# A nanobody against a Bdellovibrio YheU family protein

The binder covers a largely nonpolar surface of a YheU family protein from Bdellovibrio, where short stretches of helix, strand and loop meet. It is a 120-residue nanobody, numbered sequentially rather than by an antibody scheme. All structures and binding effects here are computed predictions, with no experimental measurement behind them.

Target sequence: MASEKRIALTNFVEIPMTALSDSILSGFIESFVRHHYPSSSESILIQKAIEVRTEIQNKELLIYFDLSDDTVHLIRAAKAYKKAL

Starting nanobody: EVQLVESGGGLVQAGGSLRLSCAASGFTISNSVVTWYRQAPGKEREWVAAINDDNTTNYADSVKGRFTISRDNSKNTVYLQMNSLKPEDTAVYYCNVLRLLSGGTFTTYWGQGTQVTVSS

Modelled complex:
């Protein structure tokens, strides 16, 4: 209970927010929110999307490619770590 | 059936130039974010430059003013013009395509990479 699960980034590559146009970033956020809150109303989904965008802008959430399966993830910066090479 | 093929890498002296190409087949790149990453020996893959679906471009601070990304939709190809090359630019360069599909789903593709070696 005292420690949170951490996520190793060994096979991950960051996508900086500045690499994405606003339309692409908005599409990604909408897709993420709909996947993670599938039973929520549209007004709740809009609110979640605003929160996610803010957290990405503040670098509290980070966007990564998972090189092992070519998927894209949002990962909390506080949970992420890298092993020494 | 979807492929990205990088080319144009090689050995060049510091201060020189190279142009990398990323040729796509199996889809059109006009609705994609196309990104160059690079990976030096013993280091993690890092972002270099991006050209978005609306043709806006962004660059890592380490390459601004030296590298230019561009797209030629008639050849389904993205280019990275690298000028004023430095030994620290030595890496395998990878292109990546990120596509937003209808319904909000993303797909992504990576090429196999092309080696760039800058000698002092």
């Amino acid at each position: 209970m005292a420690s949170e699960k951490r996520i190793a980034l060994t096979n991950f590559v960051e996508i900086p927010m500045t690499a994405l146009s606003d339309s692409i970033l908005s599409g990604f956020i909408e897709s993420f929110v709909r996947h993670h809150y599938p039973s929520s109303s549209e007004s709740i989904l809009i609110q979640k999307a605003i929160e996610v965008r803010t957290e990405i802008q503040n670098k509290e959430l980070l966007i990564y490619f998972d090189l092992s399966d070519d998927t894209v993830h949002l990962i909390r910066a506080a949970k992420a770590y890298k092993k020494a090479l | 059936e979807v492929q990205l093929v990088e080319s144009g890498g090689g050995l060049v002296q510091a201060g020189g130039s190279l142009r990398l190409s990323c040729a796509a087949s199996g889809f059109t790149i006009s609705n994609s974010v196309v990104t160059w990453y690079r990976q030096a020996p013993g280091k993690e893959r890092e972002w270099v430059a991006a050209i978005n679906d609306d043709n806006t471009t962004n660059y890592a601070d380490s390459v601004k003013g030296r590298f230019t990304i561009s797209r030629d939709n008639s050849k389904n190809t993205v280019y990275l013009q690298m000028n004023s090359l430095k030994p620290e630019d030595t890496a395998v360069y990878y292109c990546n395509v990120l596509r937003l599909l209808s319904g909000g789903t993303f797909t992504t593709y990576w090429g196999q990479g092309t080696q760039v070696t800058v000698s002092s």

At the start, the nanobody's CDR1 and CDR2 face the target's Thr18 to Ile24. CDR3 reaches the helix bearing Gly27, Phe28 and Ser31, as well as the strand residues Phe65 and Asp70, while the framework lies against the target's Val13, Pro16 and Leu67. Each mutant is compared with its parent, the best design up to that point. Replacements always refer to the nanobody.

## CDR1, CDR2 and the strand face

N52F, in CDR2, is predicted to weaken binding. The nanobody's Asn52 hydrogen-bonds to the target's Ala19 and Ser21 backbone and to the Ser21 side chain, and also touches Leu20. Phenylalanine cannot make these bonds, which may be the cause, though the mutant gives no reliable pose to inspect. Asn52 stays.

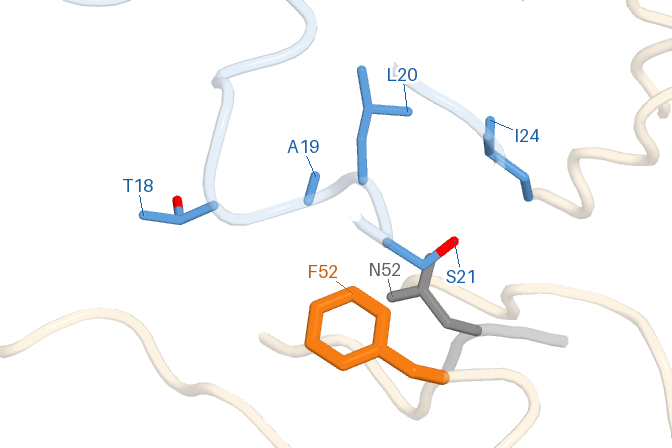
N52F beside the target's Ala19, Leu20 and Ser21, with the old side chain in gray, the new one in orange and target residues in blue. Only one of the repeated predictions is pictured each time, with dashes for its possible hydrogen bonds; the discussion ignores those that don't recur across predictions.

With V33H/T108L, predicted affinity rises sharply. In CDR1, His33 keeps valine's contact with the target's Leu20 and Ile24 and adds a hydrogen bond to the Ala19 backbone, while the nanobody's Asn52 loses its bond there. In CDR3, Leu108 gives up threonine's contact with the target's Asp70 but stays on Phe65, a natural partner for a nonpolar side chain.

Elsewhere, the nanobody's Leu98 meets the target's Ile24, Trp47 meets Thr18, and Gly103 bonds to Ser31. The nanobody's Tyr37 loses the target's Phe65 and its bond to the Glu14 backbone. Neither replacement can be credited alone, and both pass into the new parent.

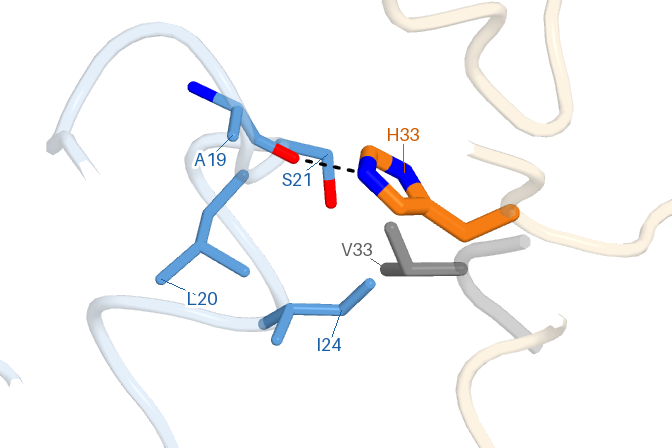
V33H with the target's Ala19, Leu20, Ser21 and Ile24.

## CDR3 between the helix and the strands

F106L/L108W is expected to hurt binding badly. In the parent, the nanobody's Phe106 nestles among the target's Ile15, Leu20, Ile24, Phe28 and Val72, and Leu108 rests on Phe65. The mutant has no dependable pose. It shrinks one side chain and enlarges the other, and either could disturb the fit.

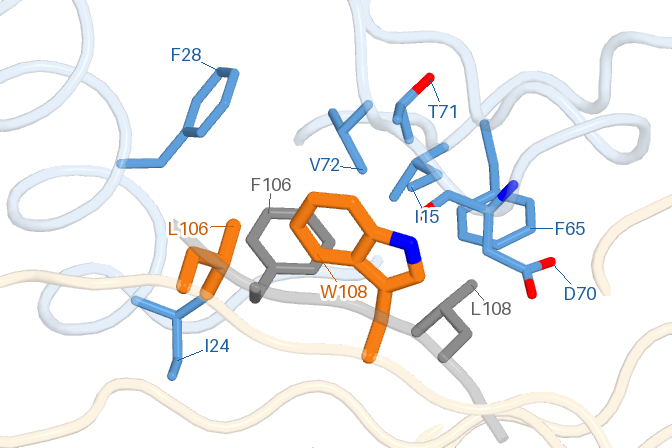
F106L/L108W near the target's Ile15, Ile24, Phe28, Phe65 and Val72.

On its own, L108Y is predicted to weaken binding greatly. Leucine's contact with the target's Phe65 gives way to an uncertain pose. Although tyrosine could in principle stack on that ring, its length and rigidity may not suit the space.

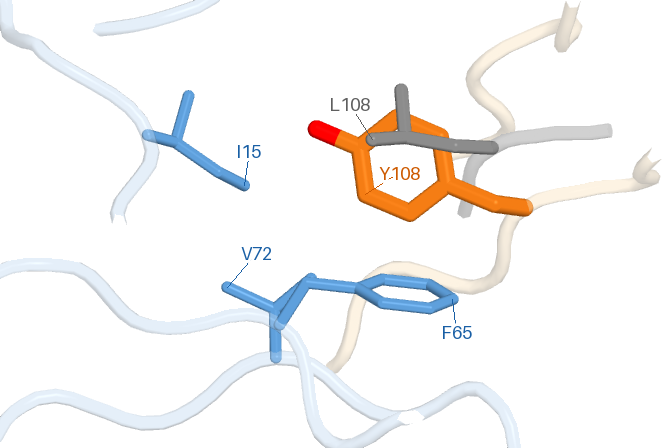
L108Y with the target's Ile15, Phe65 and Val72.

Predicted affinity falls steeply for L98F/L108Q. The two CDR3 leucines touch the target's Ile24 and Phe65, respectively, and the mutant cannot be placed with confidence. Extra bulk at the first site or a polar amide at the second could be responsible.

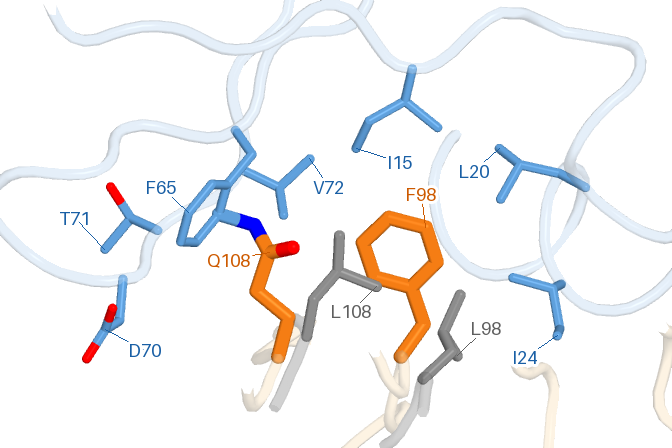
L98F/L108Q near the target's Leu20, Ile24, Phe65 and Asp70.

L100F, also in CDR3, brings a large drop in predicted affinity. The nanobody's Leu100 makes no lasting target contact in this parent, and the mutant's pose is unreliable, so the contacts do not explain the loss.

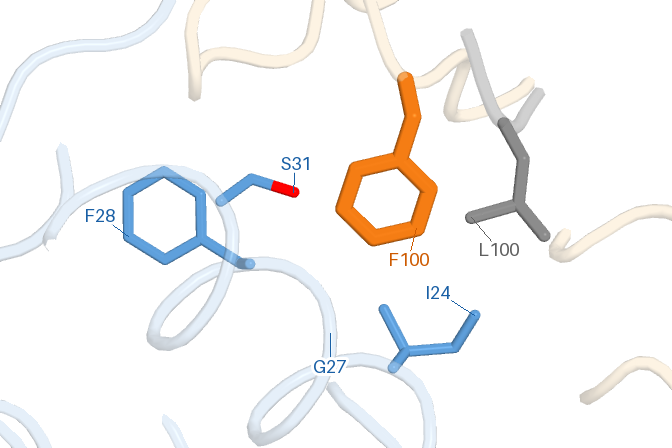
L100F near the target's Ile24, Gly27, Phe28 and Ser31.

For H33I/L100I, binding is predicted to be much weaker. Isoleucine at 33 cannot reproduce histidine's hydrogen bond to the target's Ala19 backbone, while position 100 has no steady contact to lose. With no trustworthy pose and two replacements, the missing bond is only a candidate explanation.

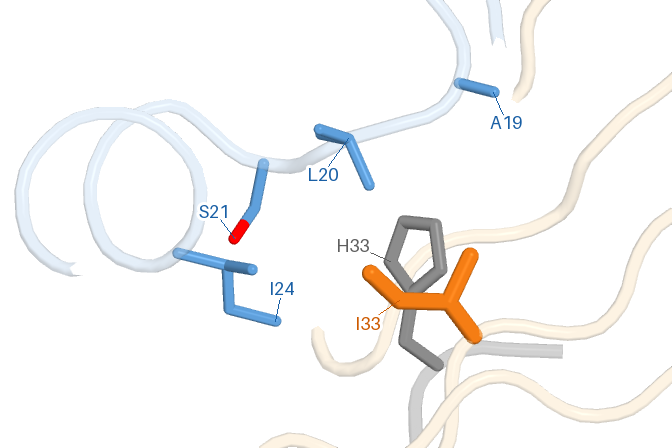
H33I with the target's Ala19, Leu20, Ser21 and Ile24.

T107I is expected to hurt considerably. The nanobody's Thr107 hydrogen-bonds to the backbone of the target's Asp70, and the mutant finds no well-defined pose. Isoleucine keeps threonine's branching but lacks its hydroxyl, which suggests a role for that polar group.

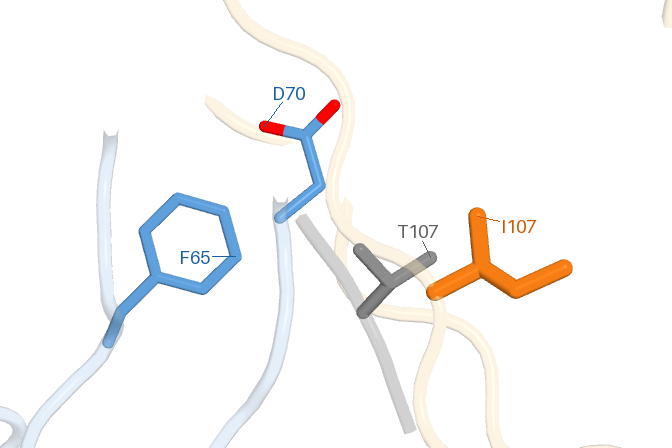
T107I beside the target's Phe65 and Asp70.

L108F lowers predicted affinity by a wide margin. The ring keeps leucine's contact with the target's Phe65 and reaches Ile15, but the nanobody's Phe106 loses Ile15 and its Gly103 loses the bond to Ser31. Gains by the nanobody's Asn52 and Trp110, on the target's Ser21 and Leu67, evidently do not compensate. As with tyrosine, an aromatic ring here may crowd the rest of CDR3.

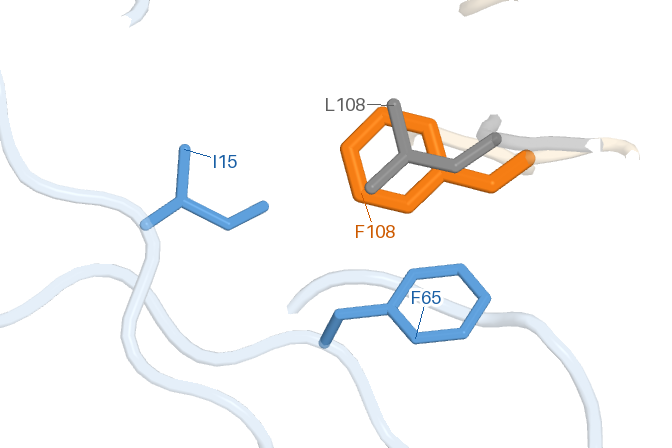
L108F with the target's Ile15 and Phe65.

F106W is predicted to weaken binding severely. Tryptophan keeps the target's Ile24, Phe28 and Val72, adds Gly27, and hydrogen-bonds to Ser31 and, backbone to backbone, to Val72. However, it leaves Ile15 and Leu20, and the pose shifts. The nanobody's Asp53 gains bonds to the target's Ser21 and Ser23, while Leu98 loses Ile24 and Gly103 loses Ser31. The larger ring probably cannot sit where phenylalanine does, and the new bonds do not make up for it.

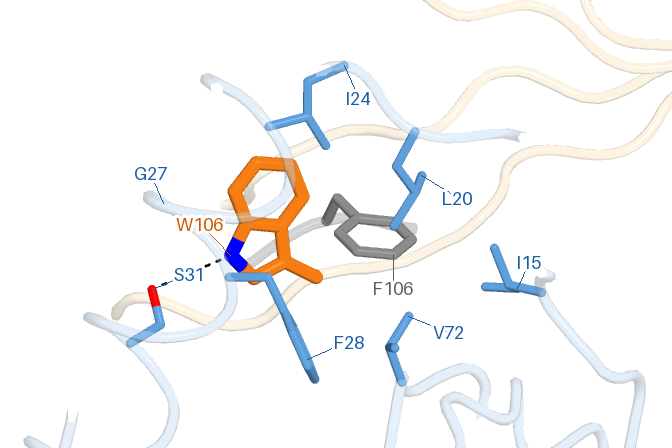
F106W among the target's Ile15, Leu20, Ile24, Phe28, Ser31 and Val72.

Predicted affinity is far lower with T35P/L100F. In CDR1, Thr35 only grazes the target's Ala19, and Leu100 has no stable partner. No convincing pose emerges. Proline may distort the nanobody's backbone, but L100F alone already carries a large predicted penalty, so proline's share is unknown.

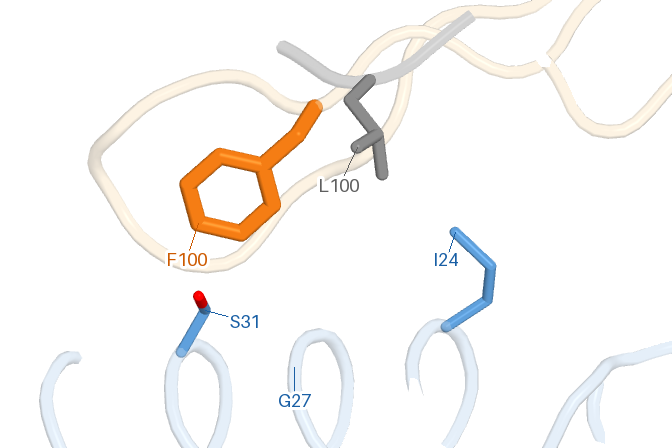
L100F near the target's Ile24, Gly27 and Ser31.

G103T/T107V is expected to do substantial harm to binding. In the parent, the Gly103 backbone bonds to the target's Ser31 and Thr107 to the Asp70 backbone, whereas the mutant's placement is uncertain. Threonine could restrict a turn that glycine allows, and valine removes a hydroxyl. These effects cannot be separated.

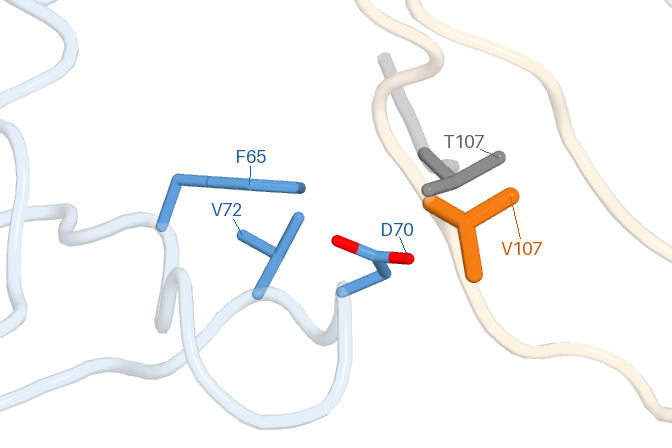
T107V with the target's Phe65, Asp70 and Val72.

With F106M, predicted affinity falls a long way. Methionine still touches the target's Leu20, Phe28 and Val72 but misses Ile15 and Ile24. The nanobody's Leu100 picks up the target's Gly27 and Phe28, while Asn58 loses its bond to the Thr18 backbone. A flexible chain seems to fill this hollow less well than a flat ring.

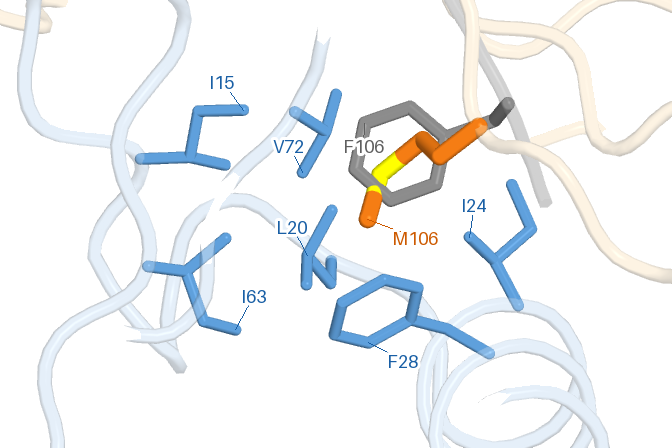
F106M among the target's Ile15, Leu20, Ile24, Phe28 and Val72.

F106L/T107S is predicted to weaken binding markedly. Of phenylalanine's partners on the target, leucine retains only Phe28 and Val72. Serine fails to hold the bond to the target's Asp70 despite having a hydroxyl, so threonine's branched shape may matter too. Either loss could account for the result, and the parent still carries just V33H/T108L.

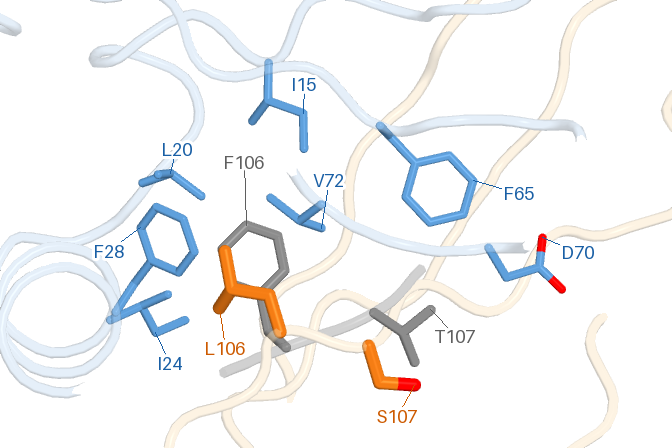
F106L/T107S with the target's Ile15, Leu20, Ile24, Phe28, Asp70 and Val72.

## The CDR3 tip and the target's helix

V34M/T105Y is predicted to strengthen binding. Position 34, in CDR1, has no steady target contact with either side chain. In CDR3, Thr105 merely brushes the target's Phe28 and Ser31, whereas Tyr105 lies against both and hydrogen-bonds to the Ser31 backbone. Tyrosine offers the visible explanation, but methionine could act within the nanobody. Both are carried forward.

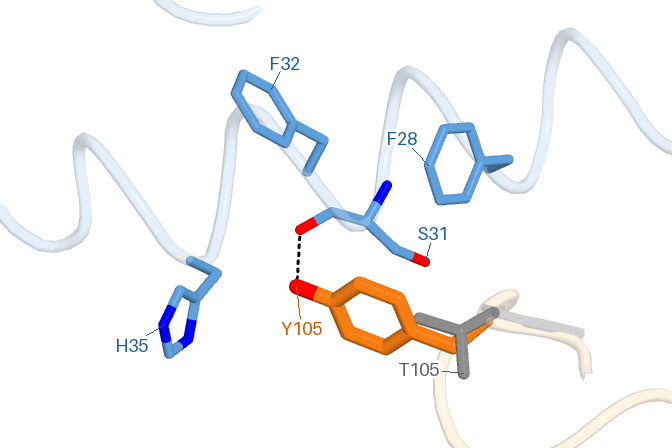
T105Y beside the target's Phe28, Ser31, Phe32 and His35.

Y105R raises predicted affinity further. Arginine gives up tyrosine's packing and hydrogen bond and only skims the target's Ser31, but the nanobody's Gly104 gains a backbone-to-backbone bond with the target's Phe28. The benefit may come from how the loop settles against the helix, since no salt bridge appears. This mutant becomes the parent.

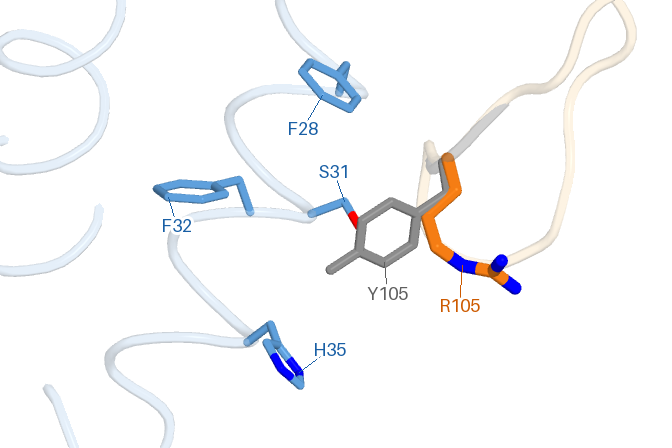
Y105R beside the target's Phe28, Ser31, Phe32 and His35.

## In and around CDR1 and CDR2

S30R/T57I leaves predicted affinity about the same. Neither position, in CDR1 and CDR2 respectively, holds a target contact before or after. The nanobody's Asp53 gains a hydrogen bond to the target's Ser21 without evident benefit, and the pair is not kept.

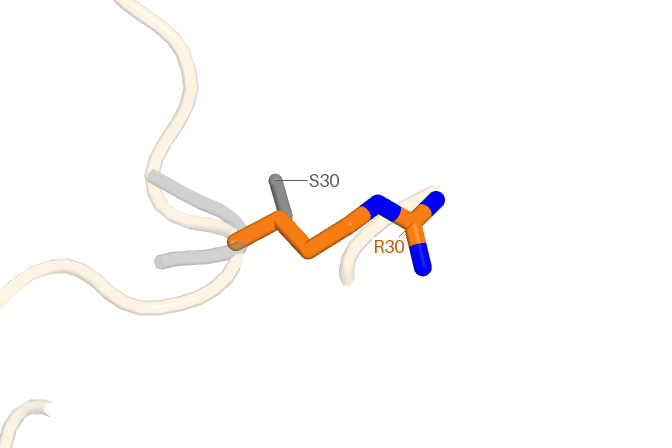
S30R, with no target residue close enough to be drawn.

T57I alone is expected neither to help nor to hurt. Isoleucine, like threonine, makes no steady contact with the target, which fits the neutral result. The parent is unchanged.

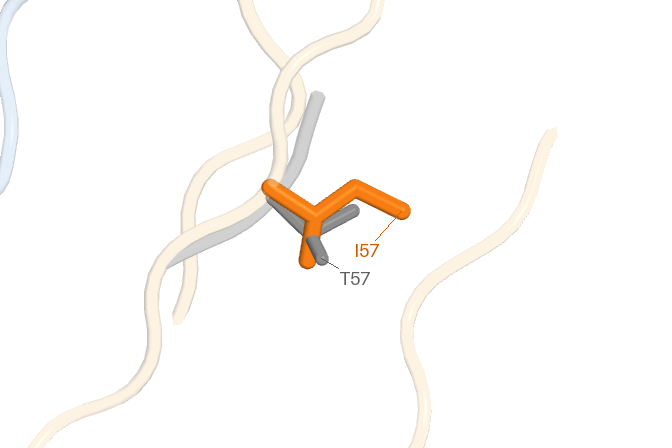
T57I, with no target residue near enough to appear.

H33D is predicted to weaken binding greatly. Aspartate touches the target's Ser21 and hydrogen-bonds to its backbone and side chain, but abandons histidine's bond to Ala19 and its packing on Leu20 and Ile24. The nanobody's Asn58 gains contact with the target's Thr18, while Gly104 loses its bond to Phe28. A short, charged side chain probably suits this partly nonpolar site poorly.

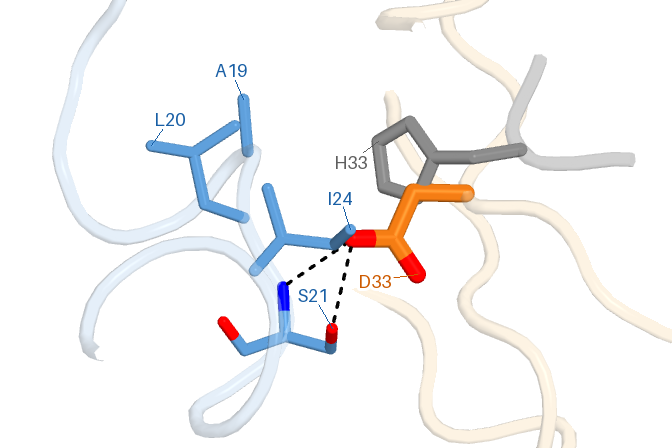
H33D with the target's Ala19, Leu20, Ser21 and Ile24.

## What the target wants

The best design carries V33H/V34M/T105R/T108L. Its modelled interface is confident, and its predicted binding is far stronger than that of the starting nanobody.

Final nanobody: EVQLVESGGGLVQAGGSLRLSCAASGFTISNSHMTWYRQAPGKEREWVAAINDDNTTNYADSVKGRFTISRDNSKNTVYLQMNSLKPEDTAVYYCNVLRLLSGGRFTLYWGQGTQVTVSS

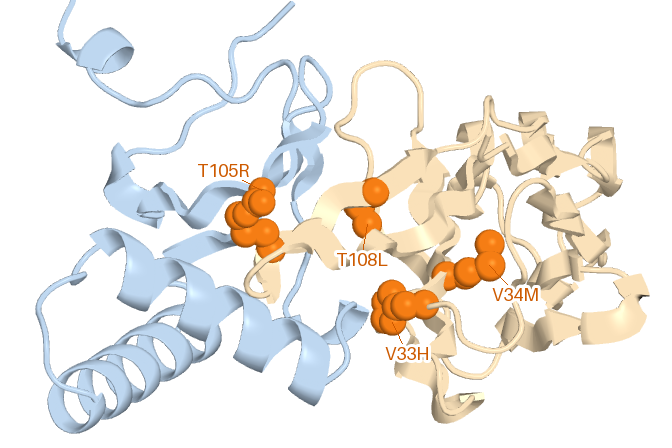
The whole final complex, with the target in pale blue, the nanobody in pale orange and side chains that differ from the start as orange spheres.

The predictions favor a close fit over added bulk. The hollow formed by the target's Ile15, Leu20, Ile24, Phe28 and Val72 prefers phenylalanine at nanobody position 106 to tryptophan or methionine. Beside it, the target's Ile15 and Phe65 suit leucine at 108, where aromatic rings are best avoided. Histidine at 33 combines nonpolar contact with a bond to the target's Ala19 backbone, a pairing that aspartate does not reproduce.

Around this core, the predictions favor keeping the nanobody's Asn52 by the target's Ser21, Thr107 by Asp70, and Leu98 on Ile24. At the CDR3 tip they favor arginine at 105, with Gly103 and Gly104 bonding through their backbones to the target's Ser31 and Phe28. Phenylalanine at 100 is disfavored for reasons the contacts leave open, while positions 30 and 57 appear tolerant.

The framework completes the modelled interface, although no mutant tests it. Its Tyr37 and Arg45 cover the target's Val13, Trp47 covers Pro16, Thr18 and Ala19, Trp110 covers Phe65 and Leu67, and Glu44 forms a salt bridge with Lys82. Throughout, the predictions argue against trading established nonpolar packing for extra side-chain hydrogen bonds.